# Side-chain swaps in a minibinder for a bacterial DUF6998 protein

The target is a bacterial DUF6998 domain-containing protein.

Target sequence: MKHIEQVPAKIREIYKIVSELEDMFGRHFTPDGHMVGSIGEVLAAYHYNLELLPASAERHDAVTKDGINVQIKATQARTIGLRSKPEHLIVLHLRKDGTNVEVFNGPGKLAWEQAGKLQKNGQRSIGVAKLSQIMEALNDKVKLPRKP

Starting minibinder: QDIYDDFSEEDKEAFKRFYAMYKKQYKYILRQAKKGNFEKYKEPLKKLSREFVILEDMFINIFGFDEDYDDFLGFDDDDDEFFLDFLLELLNQ

Predicted structure:
Amino acid sequence: MKHIEQVPAKIREIYKIVSELEDMFGRHFTPDGHMVGSIGEVLAAYHYNLELLPASAERHDAVTKDGINVQIKATQARTIGLRSKPEHLIVLHLRKDGTNVEVFNGPGKLAWEQAGKLQKNGQRSIGVAKLSQIMEALNDKVKLPRKP
Amino acid sequence: QDIYDDFSEEDKEAFKRFYAMYKKQYKYILRQAKKGNFEKYKEPLKKLSREFVILEDMFINIFGFDEDYDDFLGFDDDDDEFFLDFLLELLNQ
């Protein structure tokens, strides 16, 4: 898809403008909330060749060409929250320069089984460091291919 | 998971105190590494980072992660950024 190829450059442009405004005004302009979620979704769609599902979709954000459903989490924090067990889970750590680090790419059950207790907000939390440890032990065959 | 169900309120408070003390020690070592003493503190930092991952996982399983515990679990913003970058690099080795 022609628009998808522009995503990494566009995200870096966003973070460059954010940095410039923060330098100009001494105020925080760091994306949060829905914007961070959307950034993660388009970065994952780029890196893993995913088709994004409509915003009304439940449980998953995207699907592979082979029909594997994918939940995407983008985070700048030390944990993520899961509301349900995803079929496949992608977790990206977003850096302040608009680049990202692959924290997790694997079967969602592996993260779900090791997440904490159900909390008041309906989510079960798991640490980014814990996800990275689980990811390190995975066979590459269960991971989605990733392009730089 | 099952072992956390046996924790009394006193056990939970003892764990919080231990976690806070461990976090102070880790923060000190992290700051020394950031000041250019990295080679001196590299091995202690690796050890503490691995142990801290275990403690963080225990904390999440015992108390969860909501706004009431968010400040207690994390570090200062600058220290969190360095910790996460270092940890992800360490675990991808």
């Amino acid at each position: 898809m022609k628009h998808i190829e522009q995503v990494p450059a566009k995200i870096r442009e966003i973070y460059k403008i954010v940095s410039e405004l923060e330098d100009m005004f001494g105020r925080h302009f760091t994306p949060d909330g829905h914007m961070v979620g959307s950034i993660g979704e388009v970065l994952a769609a780029y890196h893993y060749n995913l088709e994004l599902l409509p915003a009304s979709a439940e449980r998953h954000d995207a699907v592979t060409k082979d029909g594997i459903n994918v939940q995407i989490k983008a985070t700048q924090a030390r944990t993520i929250g899961l509301r349900s067990k995803p079929e496949h889970l992608i977790v990206l750590h977003l850096r302040k320069d608009g680049t990202n680090v692959e924290v997790f790419n694997g079967p969602g059950k592996l993260a779900w089984e090791q997440a904490g207790k159900l909390q008041k907000n309906g989510q079960r939390s798991i640490g980014v460091a814990k996800l990275s440890q689980i990811m390190e032990a995975l066979n590459d065959k269960v991971k989605l291919p990733r392009k730089p | 998971q099952d072992i956390y169900d046996d924790f009394s309120e006193e056990d939970k408070e003892a764990f919080k105190r231990f976690y806070a003390m461990y976090k102070k020690q880790y923060k000190y070592i992290l700051r020394q590494a950031k000041k250019g003493n990295f080679e001196k503190y590299k091995e202690p930092l690796k050890k503490l980072s691995r142990e801290f991952v275990i403690l963080e996982d225990m904390f999440i399983n015992i108390f969860g992660f909501d706004e009431d515990y968010d400040d207690f679990l994390g570090f200062d913003d600058d220290d969190d950024e360095f910790f996460l970058d270092f940890l992800l690099e360490l675990l991808n080795q």

All structures and binding outcomes described here come from computation, not from measurement.

## Trial 1

Three swaps enter the starting binder together: Glu56Lys in helix 3, and Glu81Asp and Leu91Met in helix 5. Glu56 and Glu81 form salt bridges with the target's Arg78 and Lys96, respectively, while Leu91 rests against its Ala129 and Gln133.

Predicted binding is weaker, and the starting design remains the incumbent, the best so far. The variant cannot be placed reliably on the target. Putting a positive lysine opposite an arginine is a plausible cause, although the three effects cannot be separated.

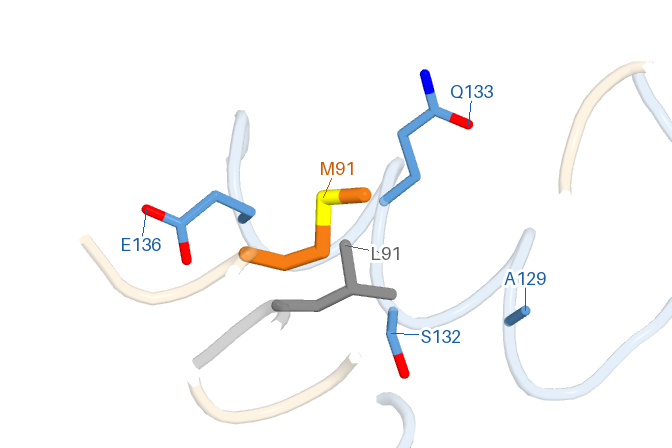
Leu91Met beside target Ala129, Ser132, Gln133 and Glu136, with the old side chain in gray, the new one in orange and target residues in blue. Here and below, any dashes link polar atoms that lie close in one sampled model; a bond that most other predictions lack is treated as absent in the text.

## Trial 2

This trial combines Asn61Glu in helix 3 with Leu84Pro and Leu88Phe in helix 5. Asn61 grazes the target's Ala115, Gly116 and Lys117. Both leucines lie against target His93, and Leu88 also reaches Val103 and Val128.

The combination is predicted to be harmful and is dropped. Again, no dependable pose emerges. Proline lacks the backbone NH that a helix needs for hydrogen bonding, which makes Leu84Pro a suspect, though it is not tested alone.

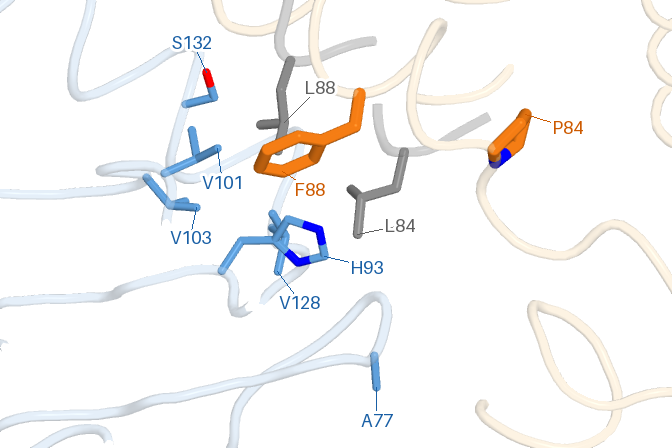
Leu88Phe and Leu84Pro, overlaid on the earlier design's pose, near target His93, Val101, Val103 and Val128.

## Trial 3

Ile29Val shortens a side chain in the binder's helix 2 that has no lasting contact with the target.

The swap is predicted to be harmless, with no clear gain, so the incumbent stands. Valine also stays clear of the target, and the loss of one carbon this far from the interface apparently matters little.

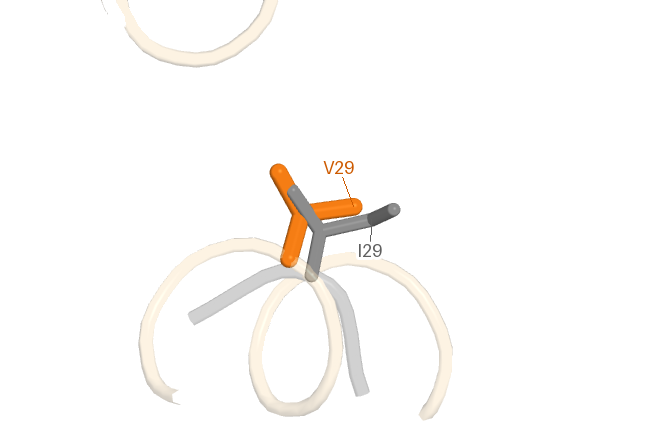
Ile29Val, with no target residue near enough to draw.

## Trial 4

Arg50Tyr trades a positive charge for an aromatic ring in the binder's helix 3. The arginine does not consistently touch the target.

Predicted binding is essentially unchanged, and Arg50 is retained. Tyrosine finds no partner either, which suggests that this position is outside the binding face, even though its helix helps form it.

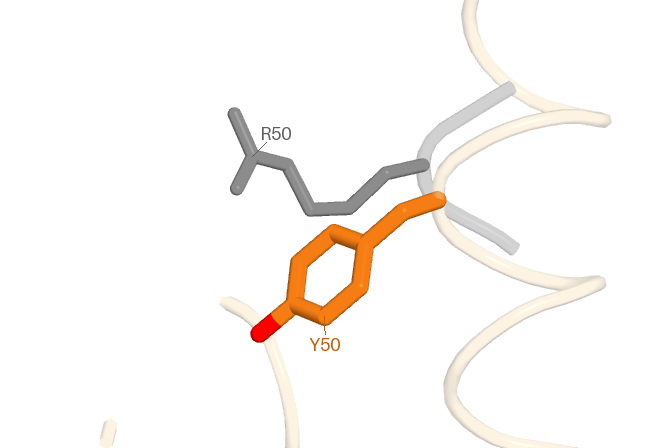
Arg50Tyr, with no target residue within drawing range.

## Trial 5

Lys42Tyr in helix 3 accompanies Asp77Glu and Leu88Phe in helix 5. Neither Lys42 nor Asp77 holds a steady contact, while Leu88 sits on the target's His93, Val103 and Val128.

Predicted binding is much stronger, and all three swaps pass into a new incumbent. Phe88 keeps the leucine's partners and adds target Val101, Glu77 forms a salt bridge with target Lys96, and Tyr42 remains away from the interface. The binder's Glu81 also gains a hydrogen bond to target His93 and its Phe83 meets target Ala129, although Leu84 and Leu91 each give up a contact.

A broad ring probably covers the valine-rich patch better, and the longer acid may reach the lysine more easily, but the credit cannot be divided. Leu88Phe also appeared in trial 2, a reminder that a swap's neighbours in a trial can decide the result.

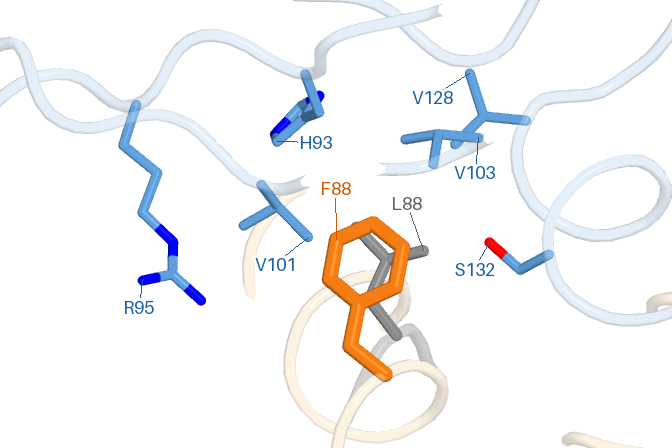
Leu88Phe among target His93, Arg95, Val101, Val103, Val128 and Ser132.

## Trial 6

Ile60Leu moves a branch point one carbon away from the backbone in the binder's helix 3. In the incumbent, the isoleucine leans on target Ser125.

This swap is predicted to be helpful and is carried forward. Leu60 touches both Ser125 and Ile126 of the target, and its backbone hydrogen-bonds to that of target Lys117. Elsewhere, binder Phe52 meets target Arg78, while binder Asp57 loses a salt bridge to target Lys130. Because the two side chains are isomers, shape is the likely explanation: leucine may let the backbones settle closer together.

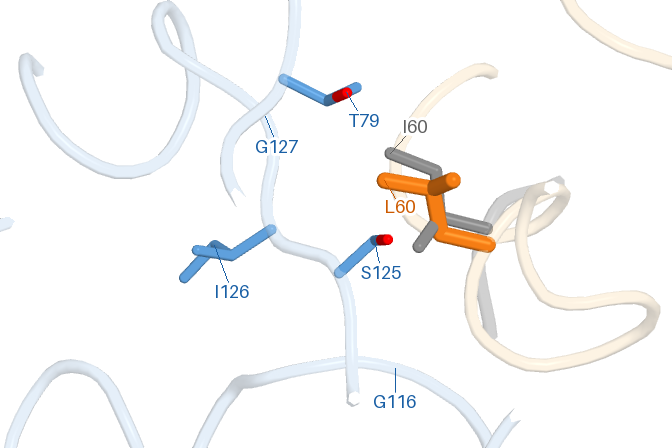
Ile60Leu near target Thr79, Gly116, Ser125, Ile126 and Gly127.

## Trial 7

Leu60Met places an unbranched, flexible chain at the same site, where leucine contacts the target's Ser125 and Ile126 and makes the backbone bond to Lys117.

The change is predicted to be very harmful, so leucine stays. Met60 exchanges all those interactions for contact with target Thr79, and binder Phe83 leaves target Ala129. Hydrophobicity alone seems insufficient here, as the site appears to prefer a compact, branched shape.

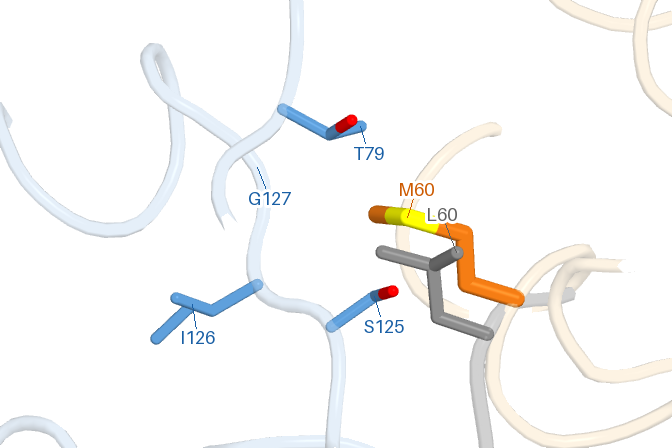
Leu60Met beside target Thr79, Ser125, Ile126 and Gly127.

## Trial 8

Leu84Ser puts a small polar residue into the binder's helix 5, replacing a leucine that now rests on target Val128.

Predicted binding is far weaker, and the swap is discarded. With no trustworthy pose, the serine's contacts are unknown. Removing the leucine probably leaves a nonpolar surface uncovered and may also loosen the helix.

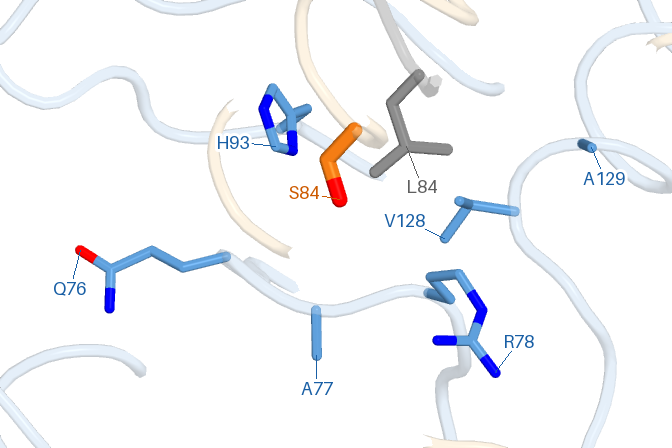
Leu84Ser near target Ala77, Arg78, His93, Val128 and Ala129.

## Trial 9

Phe88Ala removes the binder's ring from a patch made of target His93, Val101, Val103, Val128 and Ser132.

The swap is predicted to be harmful, and the incumbent is kept. Alanine makes no steady contact with the patch, and binder Glu81 loses its hydrogen bond to target His93. New contacts elsewhere, including Glu81 against target Arg95, do not compensate. This single swap supports the view that the ring contributes by covering nonpolar surface.

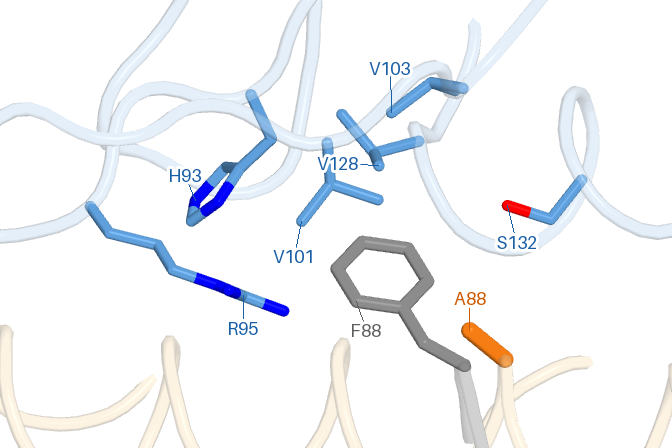
Phe88Ala facing target His93, Val101, Val103, Val128 and Ser132.

## Trial 10

Phe75Lys, in a binder loop, joins Asp80Tyr and Phe83Tyr in helix 5. All three original residues neighbour target Arg78: Phe75 brushes it, Asp80 lies against it in a salt bridge, and Phe83 touches both it and target Ala129.

Together the swaps are predicted to be strongly harmful, and none is kept. The pose becomes uncertain. Removing an acid and adding a base beside an arginine is probably unfavorable, though the extra hydroxyl at binder position 83 could also contribute.

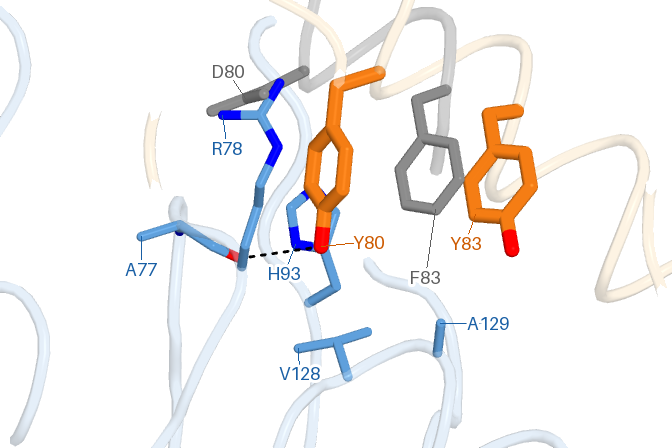
Asp80Tyr and Phe83Tyr near target Ala77, Arg78, His93, Val128 and Ala129.

## Trial 11

Phe88Gln substitutes a polar amide for the binder ring that spans the target's His93, Val101, Val103, Val128 and Ser132.

Predicted binding is weaker, so Phe88 remains. Glutamine touches target Val101 and hydrogen-bonds to Ser132 but leaves the rest of the patch. Binder Leu60 also loses its hold on target Ser125 and Lys117, although binder Ile62 picks up a backbone hydrogen bond to that lysine. Taken with the alanine result, this suggests that broad nonpolar coverage is worth more at position 88 than a hydrogen bond.

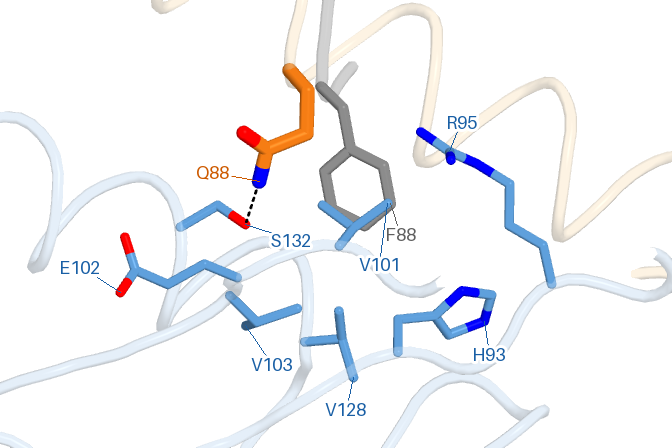
Phe88Gln among target His93, Val101, Val103, Val128 and Ser132.

## Trial 12

Phe52Leu and Ile62Val in helix 3 come with Glu81Pro in helix 5. Phe52 rests on target Arg78, Ile62 skims target Lys117, and Glu81 hydrogen-bonds to target His93.

The set is predicted to be very harmful and is set aside. Leu52 and Val62 no longer engage the target, and Pro81 only grazes its Lys96. The binder's Phe65 and Phe83 lose contacts too, and new hydrogen bonds to target Arg78 do not offset the losses. Proline may distort helix 5, but either shortened side chain could share the blame.

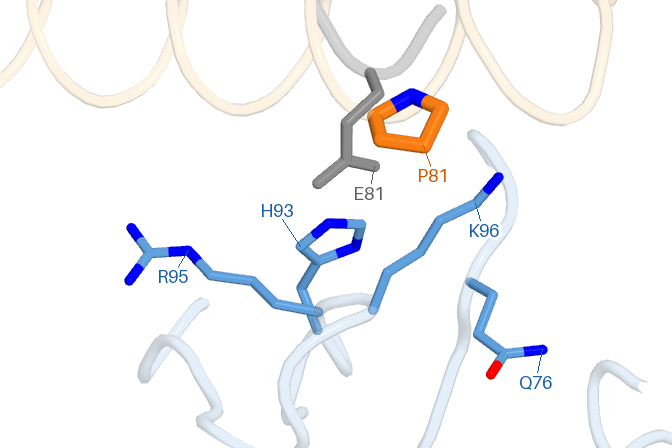
Glu81Pro beside target Gln76, His93, Arg95 and Lys96.

## Trial 13

Leu84Gln replaces the binder leucine on target Val128 with a polar residue of similar size.

Predicted binding is much weaker, and the incumbent holds. Gln84 only brushes the target's Arg78, His93, Val128 and Ala129, while binder Leu60 and Glu81 lose their hydrogen bonds. Since both serine and glutamine fare badly, this position probably needs nonpolar character as well as bulk.

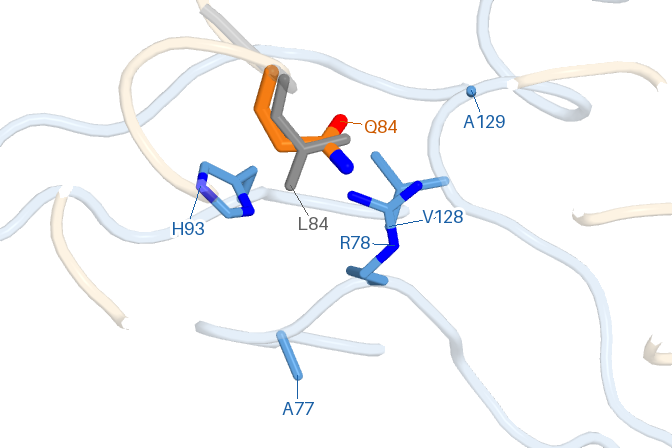
Leu84Gln near target Ala77, Arg78, His93, Val128 and Ala129.

## Trial 14

Leu60Tyr introduces a large ring where the binder's leucine meets target Ser125 and Ile126 and bonds through its backbone to Lys117.

The swap is predicted to be severely harmful and is not adopted. Like methionine, tyrosine contacts target Thr79 in place of those partners. Binder Phe65 gains contact with target Thr79 and Ser125, but Phe52 and Phe83 lose contacts. Both longer side chains tried here may hold helix 3 out of its preferred position.

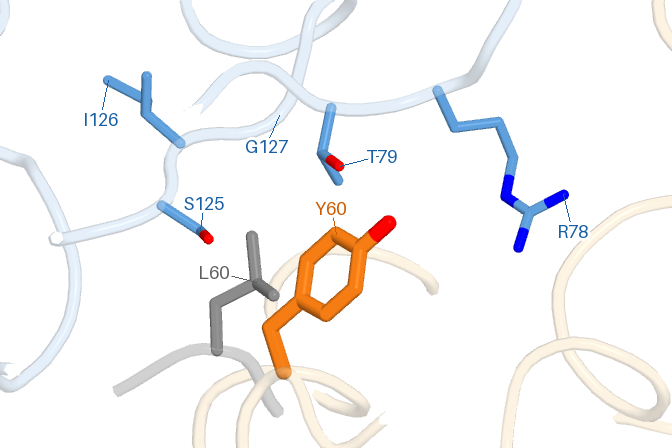
Leu60Tyr beside target Arg78, Thr79, Ser125, Ile126 and Gly127.

## Trial 15

Leu87His brings a polar ring into the binder's helix 5, at a position where leucine touches target Ala129.

Predicted binding is stronger, and this variant becomes the incumbent. His87 keeps the Ala129 contact, extends to target Gln133, and hydrogen-bonds to both target Ser132 and the backbone of Ala129. Binder Asp57 also regains its salt bridge with target Lys130. Histidine likely suits this partly polar surface because it can lie against it while pairing with its polar groups.

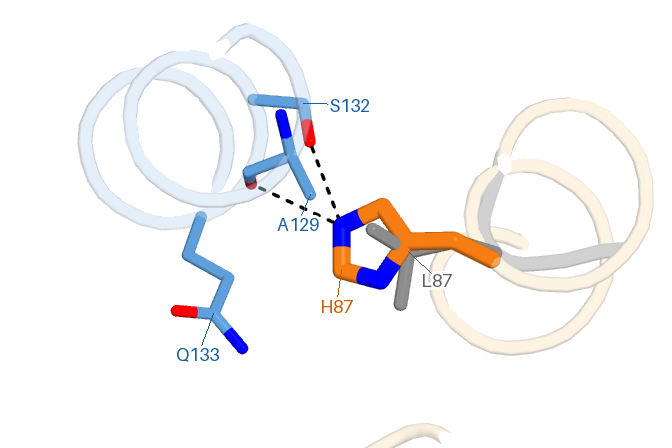
Leu87His against target Ala129, Ser132 and Gln133.

## Trial 16

Asp57Ser and Asn61Gln in helix 3 are combined with Leu91Met in helix 5. Asp57 lies against target Lys130 in a salt bridge, Asn61 lightly touches the target loop from Ala115 to Lys117, and Leu91 rests on target Ser132.

The trio is predicted to be harmless but no real advance, so the incumbent is unchanged. Ser57 only skims target Lys130, Gln61 hydrogen-bonds to the backbone of target Gln114, and Met91 reaches target Gln133 and Glu136. Gains and losses may cancel, or each may be small.

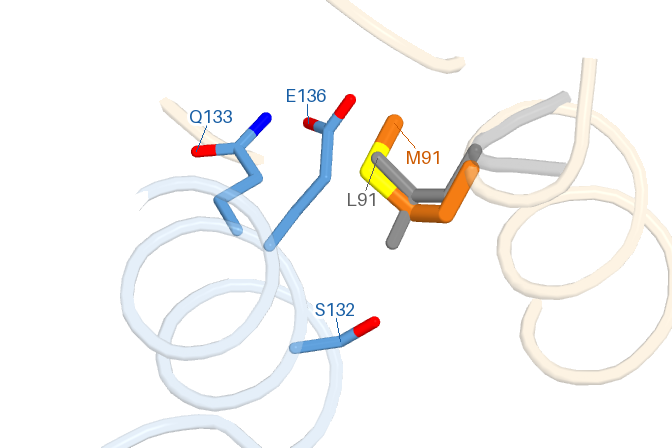
Leu91Met near target Ser132, Gln133 and Glu136.

## Trial 17

Leu91Met now appears alone, replacing the binder leucine that touches target Ser132.

Predicted binding stays about level, and leucine is retained. Methionine again shifts to target Gln133 and Glu136, while binder Val53 loses contact with target Lys130. This position near the binder's end seems to accept either side chain, which makes the two acid swaps the likelier culprits in trial 1.

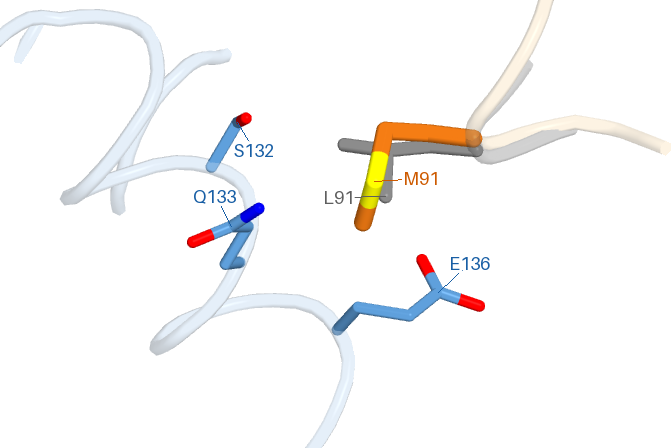
Leu91Met alongside target Ser132, Gln133 and Glu136.

## Trial 18

Glu56Tyr in helix 3 is made with Asp85Gly and His87Phe in helix 5. Glu56 and Asp85 form salt bridges with the target's Arg78 and Arg95, respectively. His87 lies on target Ala129 and Gln133, with hydrogen bonds to Ser132 and the Ala129 backbone.

Predicted binding is far weaker, and the swaps are rejected. Tyr56 rests on target Arg78 and hydrogen-bonds to Thr79, Gly85 has no steady partner, and Phe87 keeps the histidine's packing without its hydrogen bonds. The binder's Val53 and Asp57 also let go of target Lys130. Lost polar pairings and a helix-weakening glycine are all plausible causes, and none is isolated.

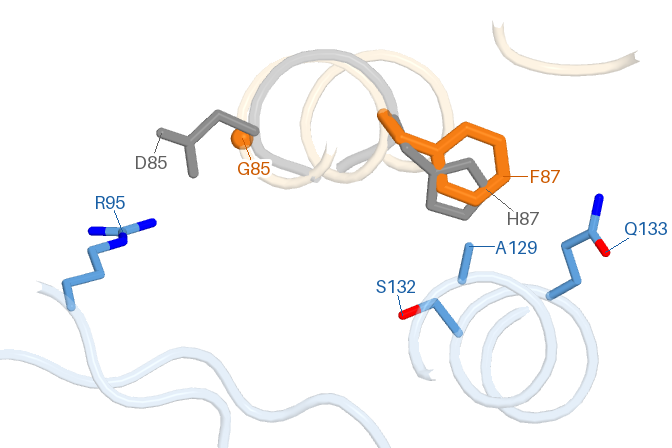
His87Phe and Asp85Gly near target Arg95, Ala129, Ser132 and Gln133.

## The resulting design

The best design overall is the incumbent from trial 15, carrying Lys42Tyr, Ile60Leu, Asp77Glu, Leu87His and Leu88Phe. Its predicted binding is much stronger than that of the starting design, and its interface is modelled with confidence.

Final sequence: QDIYDDFSEEDKEAFKRFYAMYKKQYKYILRQAKKGNFEKYYEPLKKLSREFVILEDMFLNIFGFDEDYDDFLGFDEDDDEFFLDFHFELLNQ

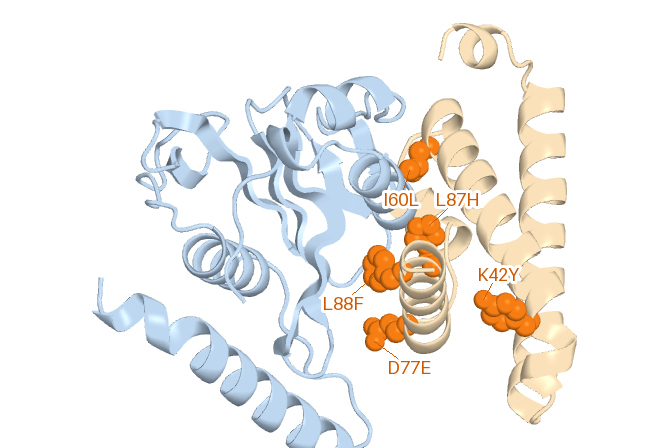
The whole final complex, with the target in pale blue, the binder in pale orange and side chains that differ from the start as orange spheres.

## What this target wants from a binder

The predictions favor a binder that presents helices 3 and 5, with a distinct kind of side chain at each of four positions. Phe88 provides a broad nonpolar ring for the target patch of His93, Val101, Val103 and Val128. Leu84 supplies nonpolar bulk against target Val128. Leu60 fits against target Ser125 and Ile126, with a backbone bond to Lys117, and does better than isoleucine, methionine or tyrosine. His87 offers a hydrogen-bonding ring to target Ala129 and Ser132.

Around these positions, the predictions favor acids facing the target's basic residues. In the final model, binder Glu56 and Asp80 pair with target Arg78, Asp85 with Arg95, Asp78 with Lys96 and Asp57 with Lys130. Binder Glu77 now hydrogen-bonds to target His28, and Phe83 bridges target Arg78 and Ala129. The evidence for these is less direct, since none was changed alone, and Asp57 could be replaced in one combination at no evident cost. Binder positions 29, 50 and 91 tolerate the swaps tried.

The predictions most clearly disfavor small or polar residues at binder positions 84 and 88, and long or bulky ones at 60. On the evidence of combined swaps, they also argue against proline or glycine in helix 5, and against removing acids or adding positive charge near the target's Arg78.